# Tuning a minibinder against a Prevent-host-death protein

The target is the Prevent-host-death protein from Nitriliruptor sp.

Target sequence: MRALAAERCVQRRGYVLYVQNVHSMGFVMNAAKDLTATAVRGSWAASLNAAADRRPVVFHRGDQDFALLPAQLLRDVLRRTVPAPEIIAEDVGWTVLLPGHPVAADGMTLDEALRDFVSALRDYADAWDDRLHRAPNHQHAAALVQHVSVSDDDELLAWASGPDGQPALQQA

Starting binder sequence: MTDEERLRLILIAAKKIARRMQWPRPFPPHPTAAEVLAEVEREFGVTDLEVRLEFEGLRVRVSVSRR

The two are predicted to dock like this:
Amino acid sequence: MRALAAERCVQRRGYVLYVQNVHSMGFVMNAAKDLTATAVRGSWAASLNAAADRRPVVFHRGDQDFALLPAQLLRDVLRRTVPAPEIIAEDVGWTVLLPGHPVAADGMTLDEALRDFVSALRDYADAWDDRLHRAPNHQHAAALVQHVSVSDDDELLAWASGPDGQPALQQA
Amino acid sequence: MTDEERLRLILIAAKKIARRMQWPRPFPPHPTAAEVLAEVEREFGVTDLEVRLEFEGLRVRVSVSRR
């Protein structure tokens, strides 16, 4: 498990400093697959600096692997995983919908529809965490729910109102 | 507020209601027009409306009119 967890992190290998005075060097070392939650806690500031400046810090607690990473990196990855929201001008009002997911919203103005969409995302994520993740027709929404959970309302509004919500897909 | 403007607000509310009734369900059946209408009538204090719903997978089309 630990070796597999270390390989799951893009650009992951051995870069966490275990001693604060060796921040940069430990960041390039392949000690990450042996890194425990206790070790991260014991050198917290170094772990945060390494994650912020270079790449995710991978560590384990028992058989579970975890990653410490900048929240913006996680949000960027999750945005590429979910489909872009669609904004539709209707005869009356506006609709914002997410293809392949049952989350959609409406408003008399675009701003109202976008804010209703953020509210709908929050409600859906709560229902998904509570029970819908066990339903076959909702199991594919894990990435969406994770994206909602790591984003504040302004970040979700920017995502929904941006050119397509998946800017990495439009890169050449 | 004109009657037309009020119907437009009611249409938006009915869409929101239909969507919120739909996605908590793990499988069909979809919410019915009667269920959506009942909630619209409760929220707006009206009794003279008709609601139609059309579902296409996860998408719903809603229309509201006076009886």

All structures and effects here come from computational prediction, and binding has not been measured.

## Helix 1 and the loop that follows

Problem 1. Binder Leu9 packs on target Met108, Arg19 touches Ala104 and forms a salt bridge with Asp106, and Arg25's backbone hydrogen-bonds to His138. What do L9Q, R19M and R25T do together?

Solution. Predicted binding is much weaker, and no reliable pose emerges. Methionine cannot supply the salt bridge, which may matter, but the three effects are inseparable.

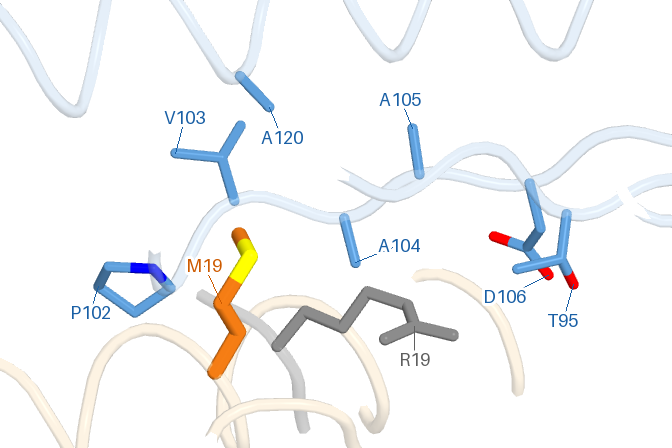
R19M near target Ala104 and Asp106, with the old side chain gray, the new one orange and target residues blue. Dashes in these pictures mark polar contacts in a single prediction; the text counts only contacts that most of the models share.

Problem 2. Binder Leu9 touches target Met108, while the backbones of Pro24 and Arg25 bond to Arg131 and His138. How do L9R, P24A and R25K fare?

Solution. They are predicted to be tolerated, without displacing the starting design. All three contacts fade, but binder Trp23 gains a backbone bond to target Arg131 and Phe27 meets Ala135, perhaps compensating.

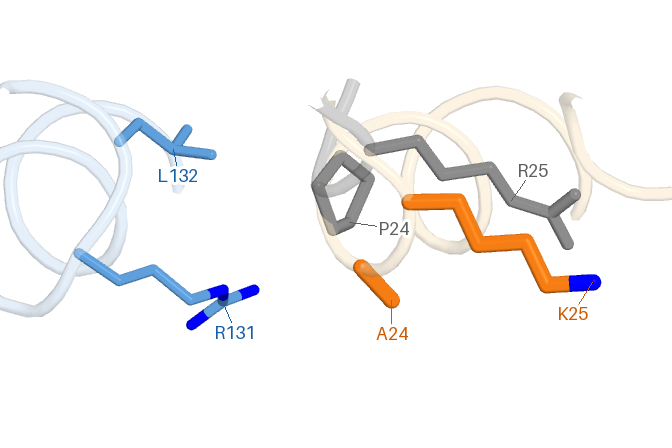
P24A and R25K near target Arg131 and Leu132.

Problem 3. In helix 1, binder Arg8 and Leu11 rest on target Val92, and Leu9 on Met108. What follows from R8L, L9F and L11Q?

Solution. Predicted affinity decreases. Binder Leu8 still reaches target Val92, but Phe9 and Gln11 make no lasting contact. Lost hydrophobic packing may outweigh new polar bonds elsewhere.

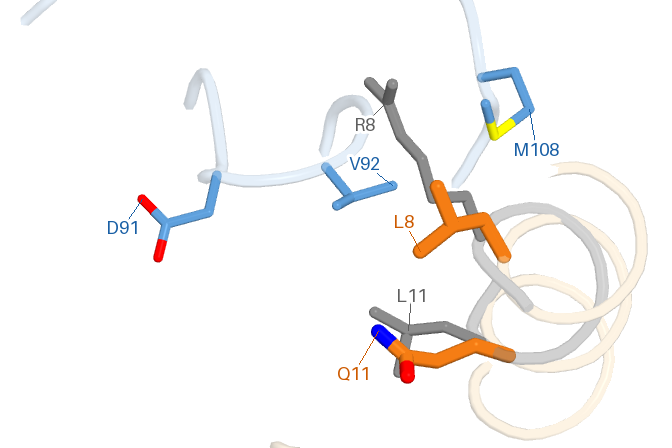
R8L and L11Q near target Asp91, Val92 and Met108.

Problem 4. Binder Lys15 packs on target Asp106, Arg19 contacts Ala104 and pairs with Asp106, and Pro26's backbone bonds to Asn137. What do K15R, R19H and P26D change?

Solution. Predicted affinity increases, and this becomes the current lead. Binder Arg15 forms a salt bridge with target Asp106, packs on Glu90, and hydrogen-bonds to Thr95 and the backbones of Val92 and Trp94. His19 touches Ala104 and hydrogen-bonds to Asp106, while Asp26 only grazes Asn137. Arginine's multiple hydrogen-bond donors plausibly suit this site, although no mutation is tested alone.

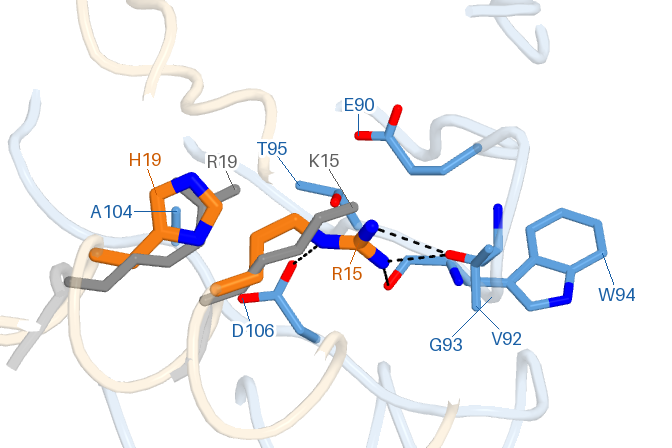
K15R and R19H near target Glu90, Val92, Trp94, Thr95, Ala104 and Asp106.

Problem 5. Binder Pro24 now brushes target Arg131 and Leu132, Arg25's backbone bonds to Asn137, and Arg61, in strand 2, grazes Ala172. How do P24W, R25K and R61A compare?

Solution. The variant is inferior by the score. None of the new residues holds a contact, and the binder shifts, taking Arg8, Leu11 and Ile12 off target Val92. That lost packing may explain the decline, but no single mutation can be blamed.

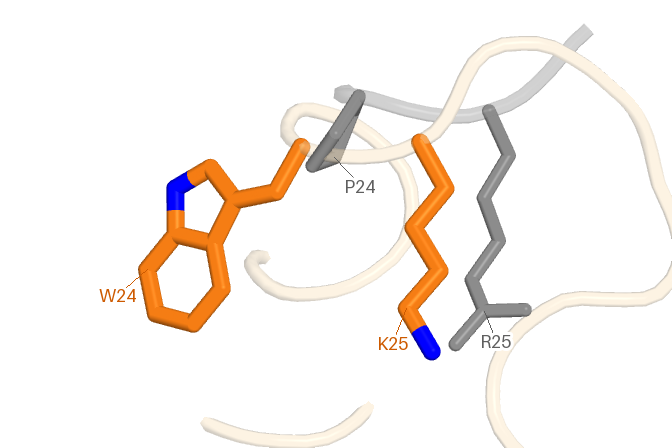
R25K and P24W, shown without target residues.

## Around target Val92, Pro102 and Asp106

Problem 6. Binder Arg8 packs on target Val92, Arg42 in helix 2 has no stable partner, and loop residue Leu58 lies on His101 and Pro102. What results from R8Q, R42E and L58Y?

Solution. The set is predicted to be advantageous, and all three mutations enter the current lead. Binder Gln8 keeps target Val92, Glu42 stays uninvolved, and Tyr58 covers Gly100, His101 and Pro102. Asp26 gains a salt bridge with target Arg131, though two backbone bonds disappear. A broad ring may suit this target loop, but the credit belongs to the group.

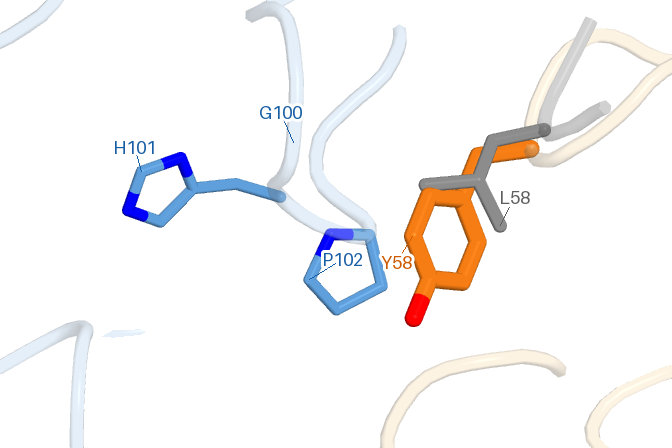
L58Y near target Gly100, His101 and Pro102.

Problem 7. Binder Ile12 packs on target Val92, Asp106 and Gly107; Arg20 pairs with Asp116 and touches Ala120; Trp23 spans Pro102, Val103, Ala120, Asp123 and Tyr124. What happens with I12S, R20G and W23V?

Solution. Predicted affinity decreases sharply, leaving the placement uncertain. Shrinking three interface side chains probably removes too much packing, along with a salt bridge.

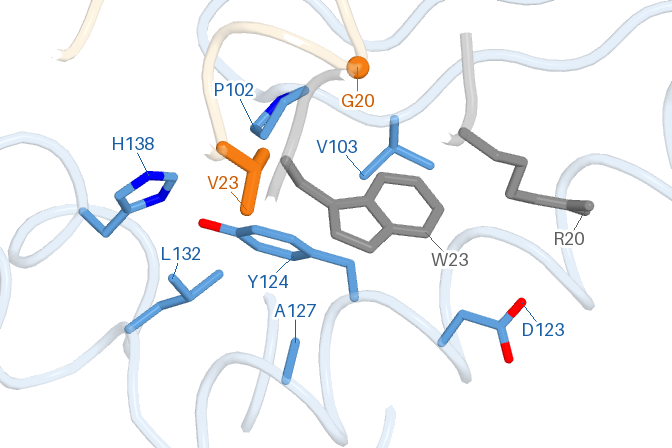
W23V and R20G near target Pro102, Val103, Asp123 and Tyr124.

Problem 8. Binder Lys16 packs against target Asp106 and Asp116. What does K16R do?

Solution. Predicted binding is far weaker. Binder Arg16 forms a salt bridge with target Asp106, but Ile12 leaves Gly107 and Arg15 loses its bonds to the Val92 and Trp94 backbones. The bulkier tip may disturb its neighbours despite keeping the charge.

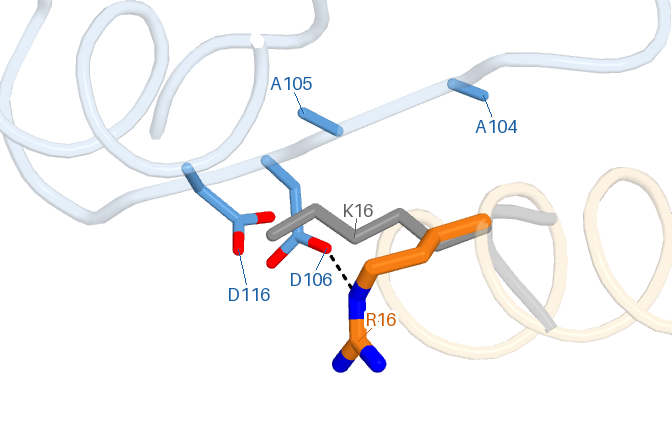
K16R near target Ala104, Asp106 and Asp116.

Problem 9. Binder His19 touches target Ala104 and bonds to Asp106, Trp23 lies between Pro102 and Tyr124, and Tyr58 covers Gly100 through Pro102. How do H19R, W23M and Y58E fare?

Solution. They are predicted to be severely damaging, and the model finds no dependable arrangement. Removing both aromatic rings around target Pro102 is a plausible cause, though H19R may contribute.

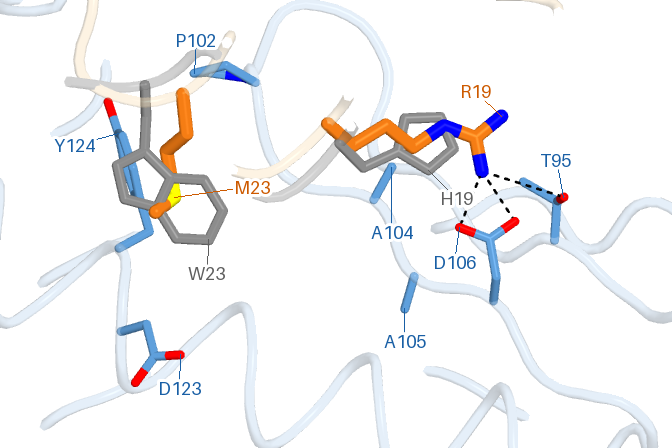
W23M and H19R near target Pro102, Ala104, Asp106, Asp123 and Tyr124.

Problem 10. Binder Ile12 sits against target Val92, Asp106 and Gly107. What is the effect of I12V?

Solution. Predicted affinity decreases greatly. Binder Val12 reaches only target Asp106, while Arg15 loses its bond to Trp94 and His19 its bond to Asp106. Isoleucine's extra carbon apparently completes a fit that supports the nearby polar contacts.

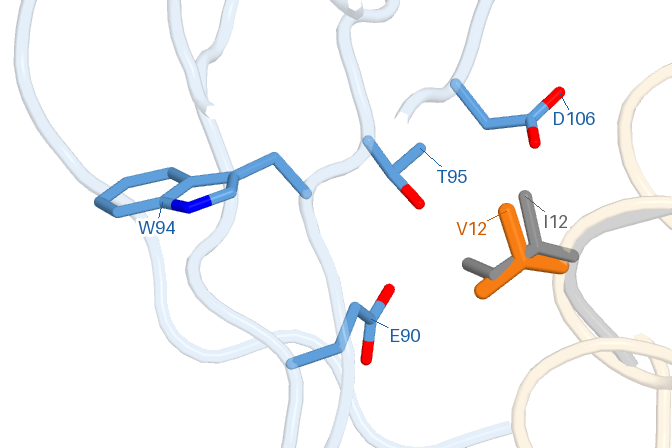
I12V near target Glu90, Trp94, Thr95 and Asp106.

## The binder's loops and helix face

Problem 11. Binder Pro24 hydrogen-bonds through its backbone to target Arg131. What does P24W do alone?

Solution. Predicted binding is stronger, so Trp24 joins the current lead. It keeps the same bond, binder Trp23 gains one to the backbone of target Pro102, and Arg20 loses one to that of Asp116. The contacts give no clear explanation, though replacing proline may let the loop settle differently. Trial 5 included this mutation with two others on an earlier design, showing how a group can mislead.

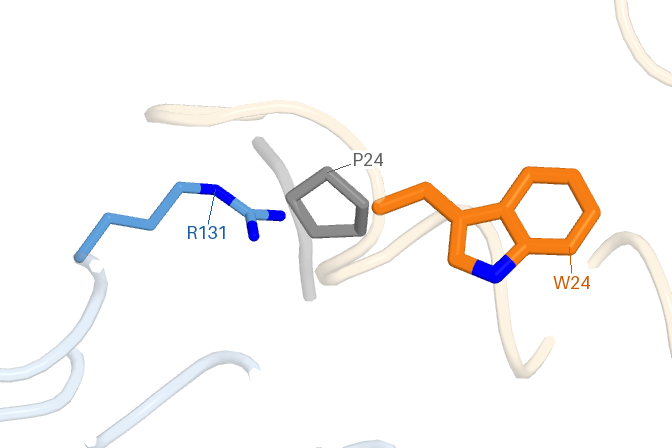
P24W near target Arg131.

Problem 12. Binder Arg20 forms salt bridges with target Asp116 and Asp123 and packs on Ala120. What follows from R20Y?

Solution. The variant is far inferior by the score, with no trustworthy pose. Neutral tyrosine cannot replace the salt bridges, suggesting that this acidic target helix favors a positive partner.

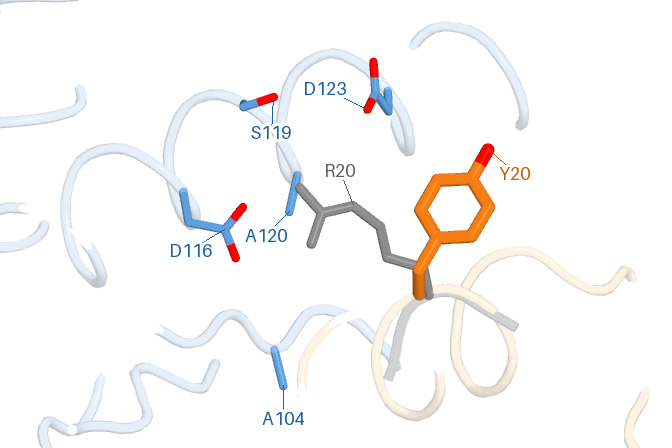
R20Y near target Asp116, Ala120 and Asp123.

Problem 13. Binder Ile12 still contacts target Val92, Asp106 and Gly107. How does I12R compare?

Solution. Predicted binding is much weaker. Binder Arg12 pairs with target Asp106, but the pose moves, and positions 11 and 12 both leave Val92. As with valine, isoleucine's close hydrophobic fit seems to be what is missing.

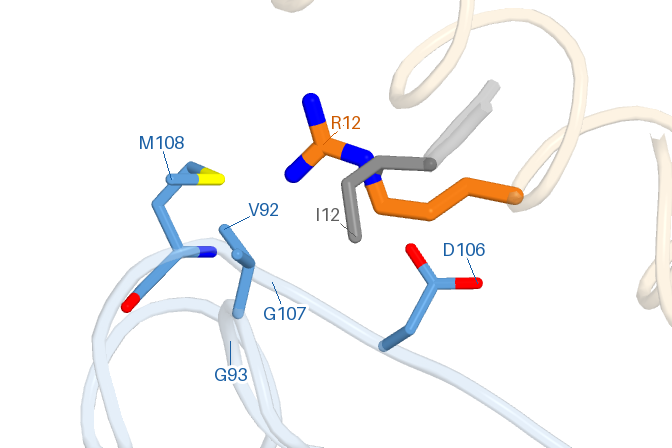
I12R near target Val92, Asp106 and Gly107.

Problem 14. Binder Tyr58 lies across target Gly100, His101 and Pro102. What does Y58M change?

Solution. Predicted affinity decreases steeply. Binder Met58 keeps target His101 and Pro102 but trades Gly100 for His138, and the binder shifts, pulling Leu11 and Ile12 from Val92. The rigid ring may help fix the binder's orientation.

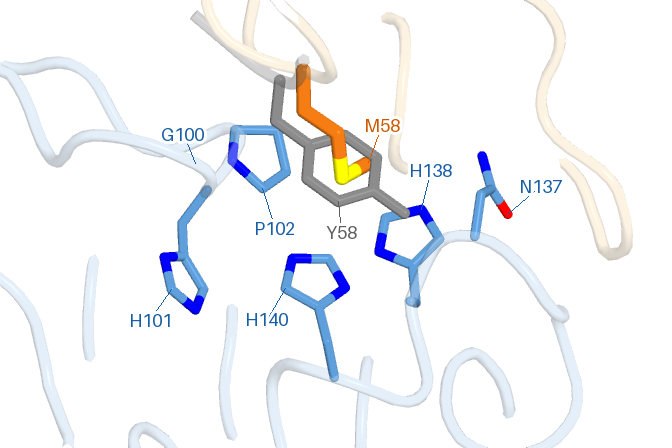
Y58M near target Gly100, His101, Pro102 and His138.

Problem 15. Binder His19 touches target Ala104 and hydrogen-bonds to Asp106, while Gln22 and Phe27 lack regular partners. What results from H19R, Q22L and F27E?

Solution. The combination is predicted to be strongly damaging. Binder Arg19 keeps target Ala104 and restores the Asp106 salt bridge, Leu22 stays free, Glu27 skims Asn137, and Arg59 leaves Ile88. These modest changes do not explain so large a drop.

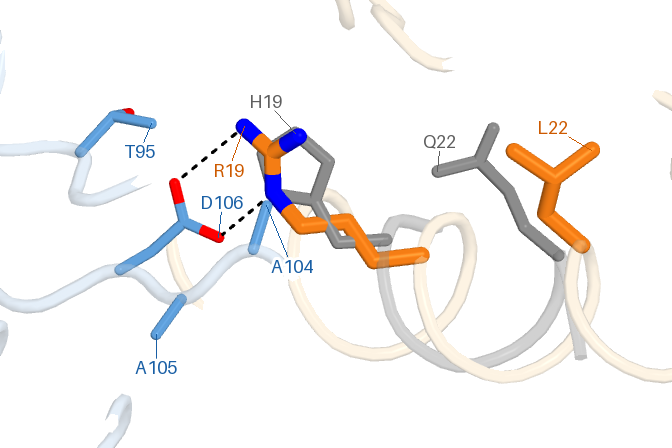
H19R and Q22L near target Thr95, Ala104 and Asp106.

Problem 16. Binder Lys16 lies against target Asp106 and Asp116. What happens with K16F?

Solution. Predicted binding is far weaker, and the complex cannot be modelled with confidence. A bulky, uncharged ring probably fits poorly between two carboxylates. Together with K16R, this suggests that lysine's slender shape matters here.

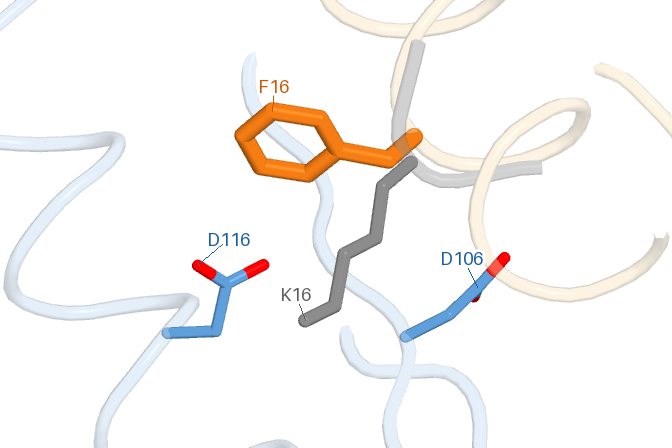
K16F near target Asp106 and Asp116.

## The interface as a whole

The best design comes from trial 11 and carries R8Q, K15R, R19H, P24W, P26D, R42E and L58Y. It is far superior to the start by the score, and its interface is predicted with confidence.

Final binder sequence: MTDEERLQLILIAARKIAHRMQWWRDFPPHPTAAEVLAEVEEEFGVTDLEVRLEFEGYRVRVSVSRR

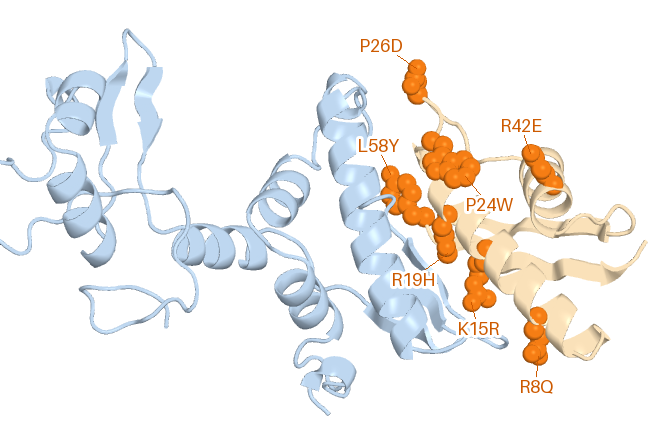
The final complex, with the target pale blue, the binder pale orange and side chains that differ from the start as orange spheres.

The predictions favor hydrophobic packing on target Val92 from binder Leu11 and especially Ile12. Around target Asp106, Asp116 and Asp123, they favor a polar, positive helix face made of binder Arg15, Lys16, His19 and Arg20. Beside target Pro102 they favor the aromatic rings of binder Trp23 and Tyr58. Binder Trp24 and Asp26 engage target Arg131, while Arg59 pairs with Glu90 and packs on Ile88 and Leu97.

Single mutations give the firmest guidance: they favor tryptophan over proline at binder position 24, and argue against shrinking or charging Ile12, enlarging Lys16, neutralizing Arg20 or replacing Tyr58 with methionine. Support for Leu11, Arg15, His19, Trp23 and Asp26 rests on contacts and grouped mutations. Above all, the predictions disfavor gaining a salt bridge to target Asp106 at the expense of the neighbouring packing and hydrogen bonds.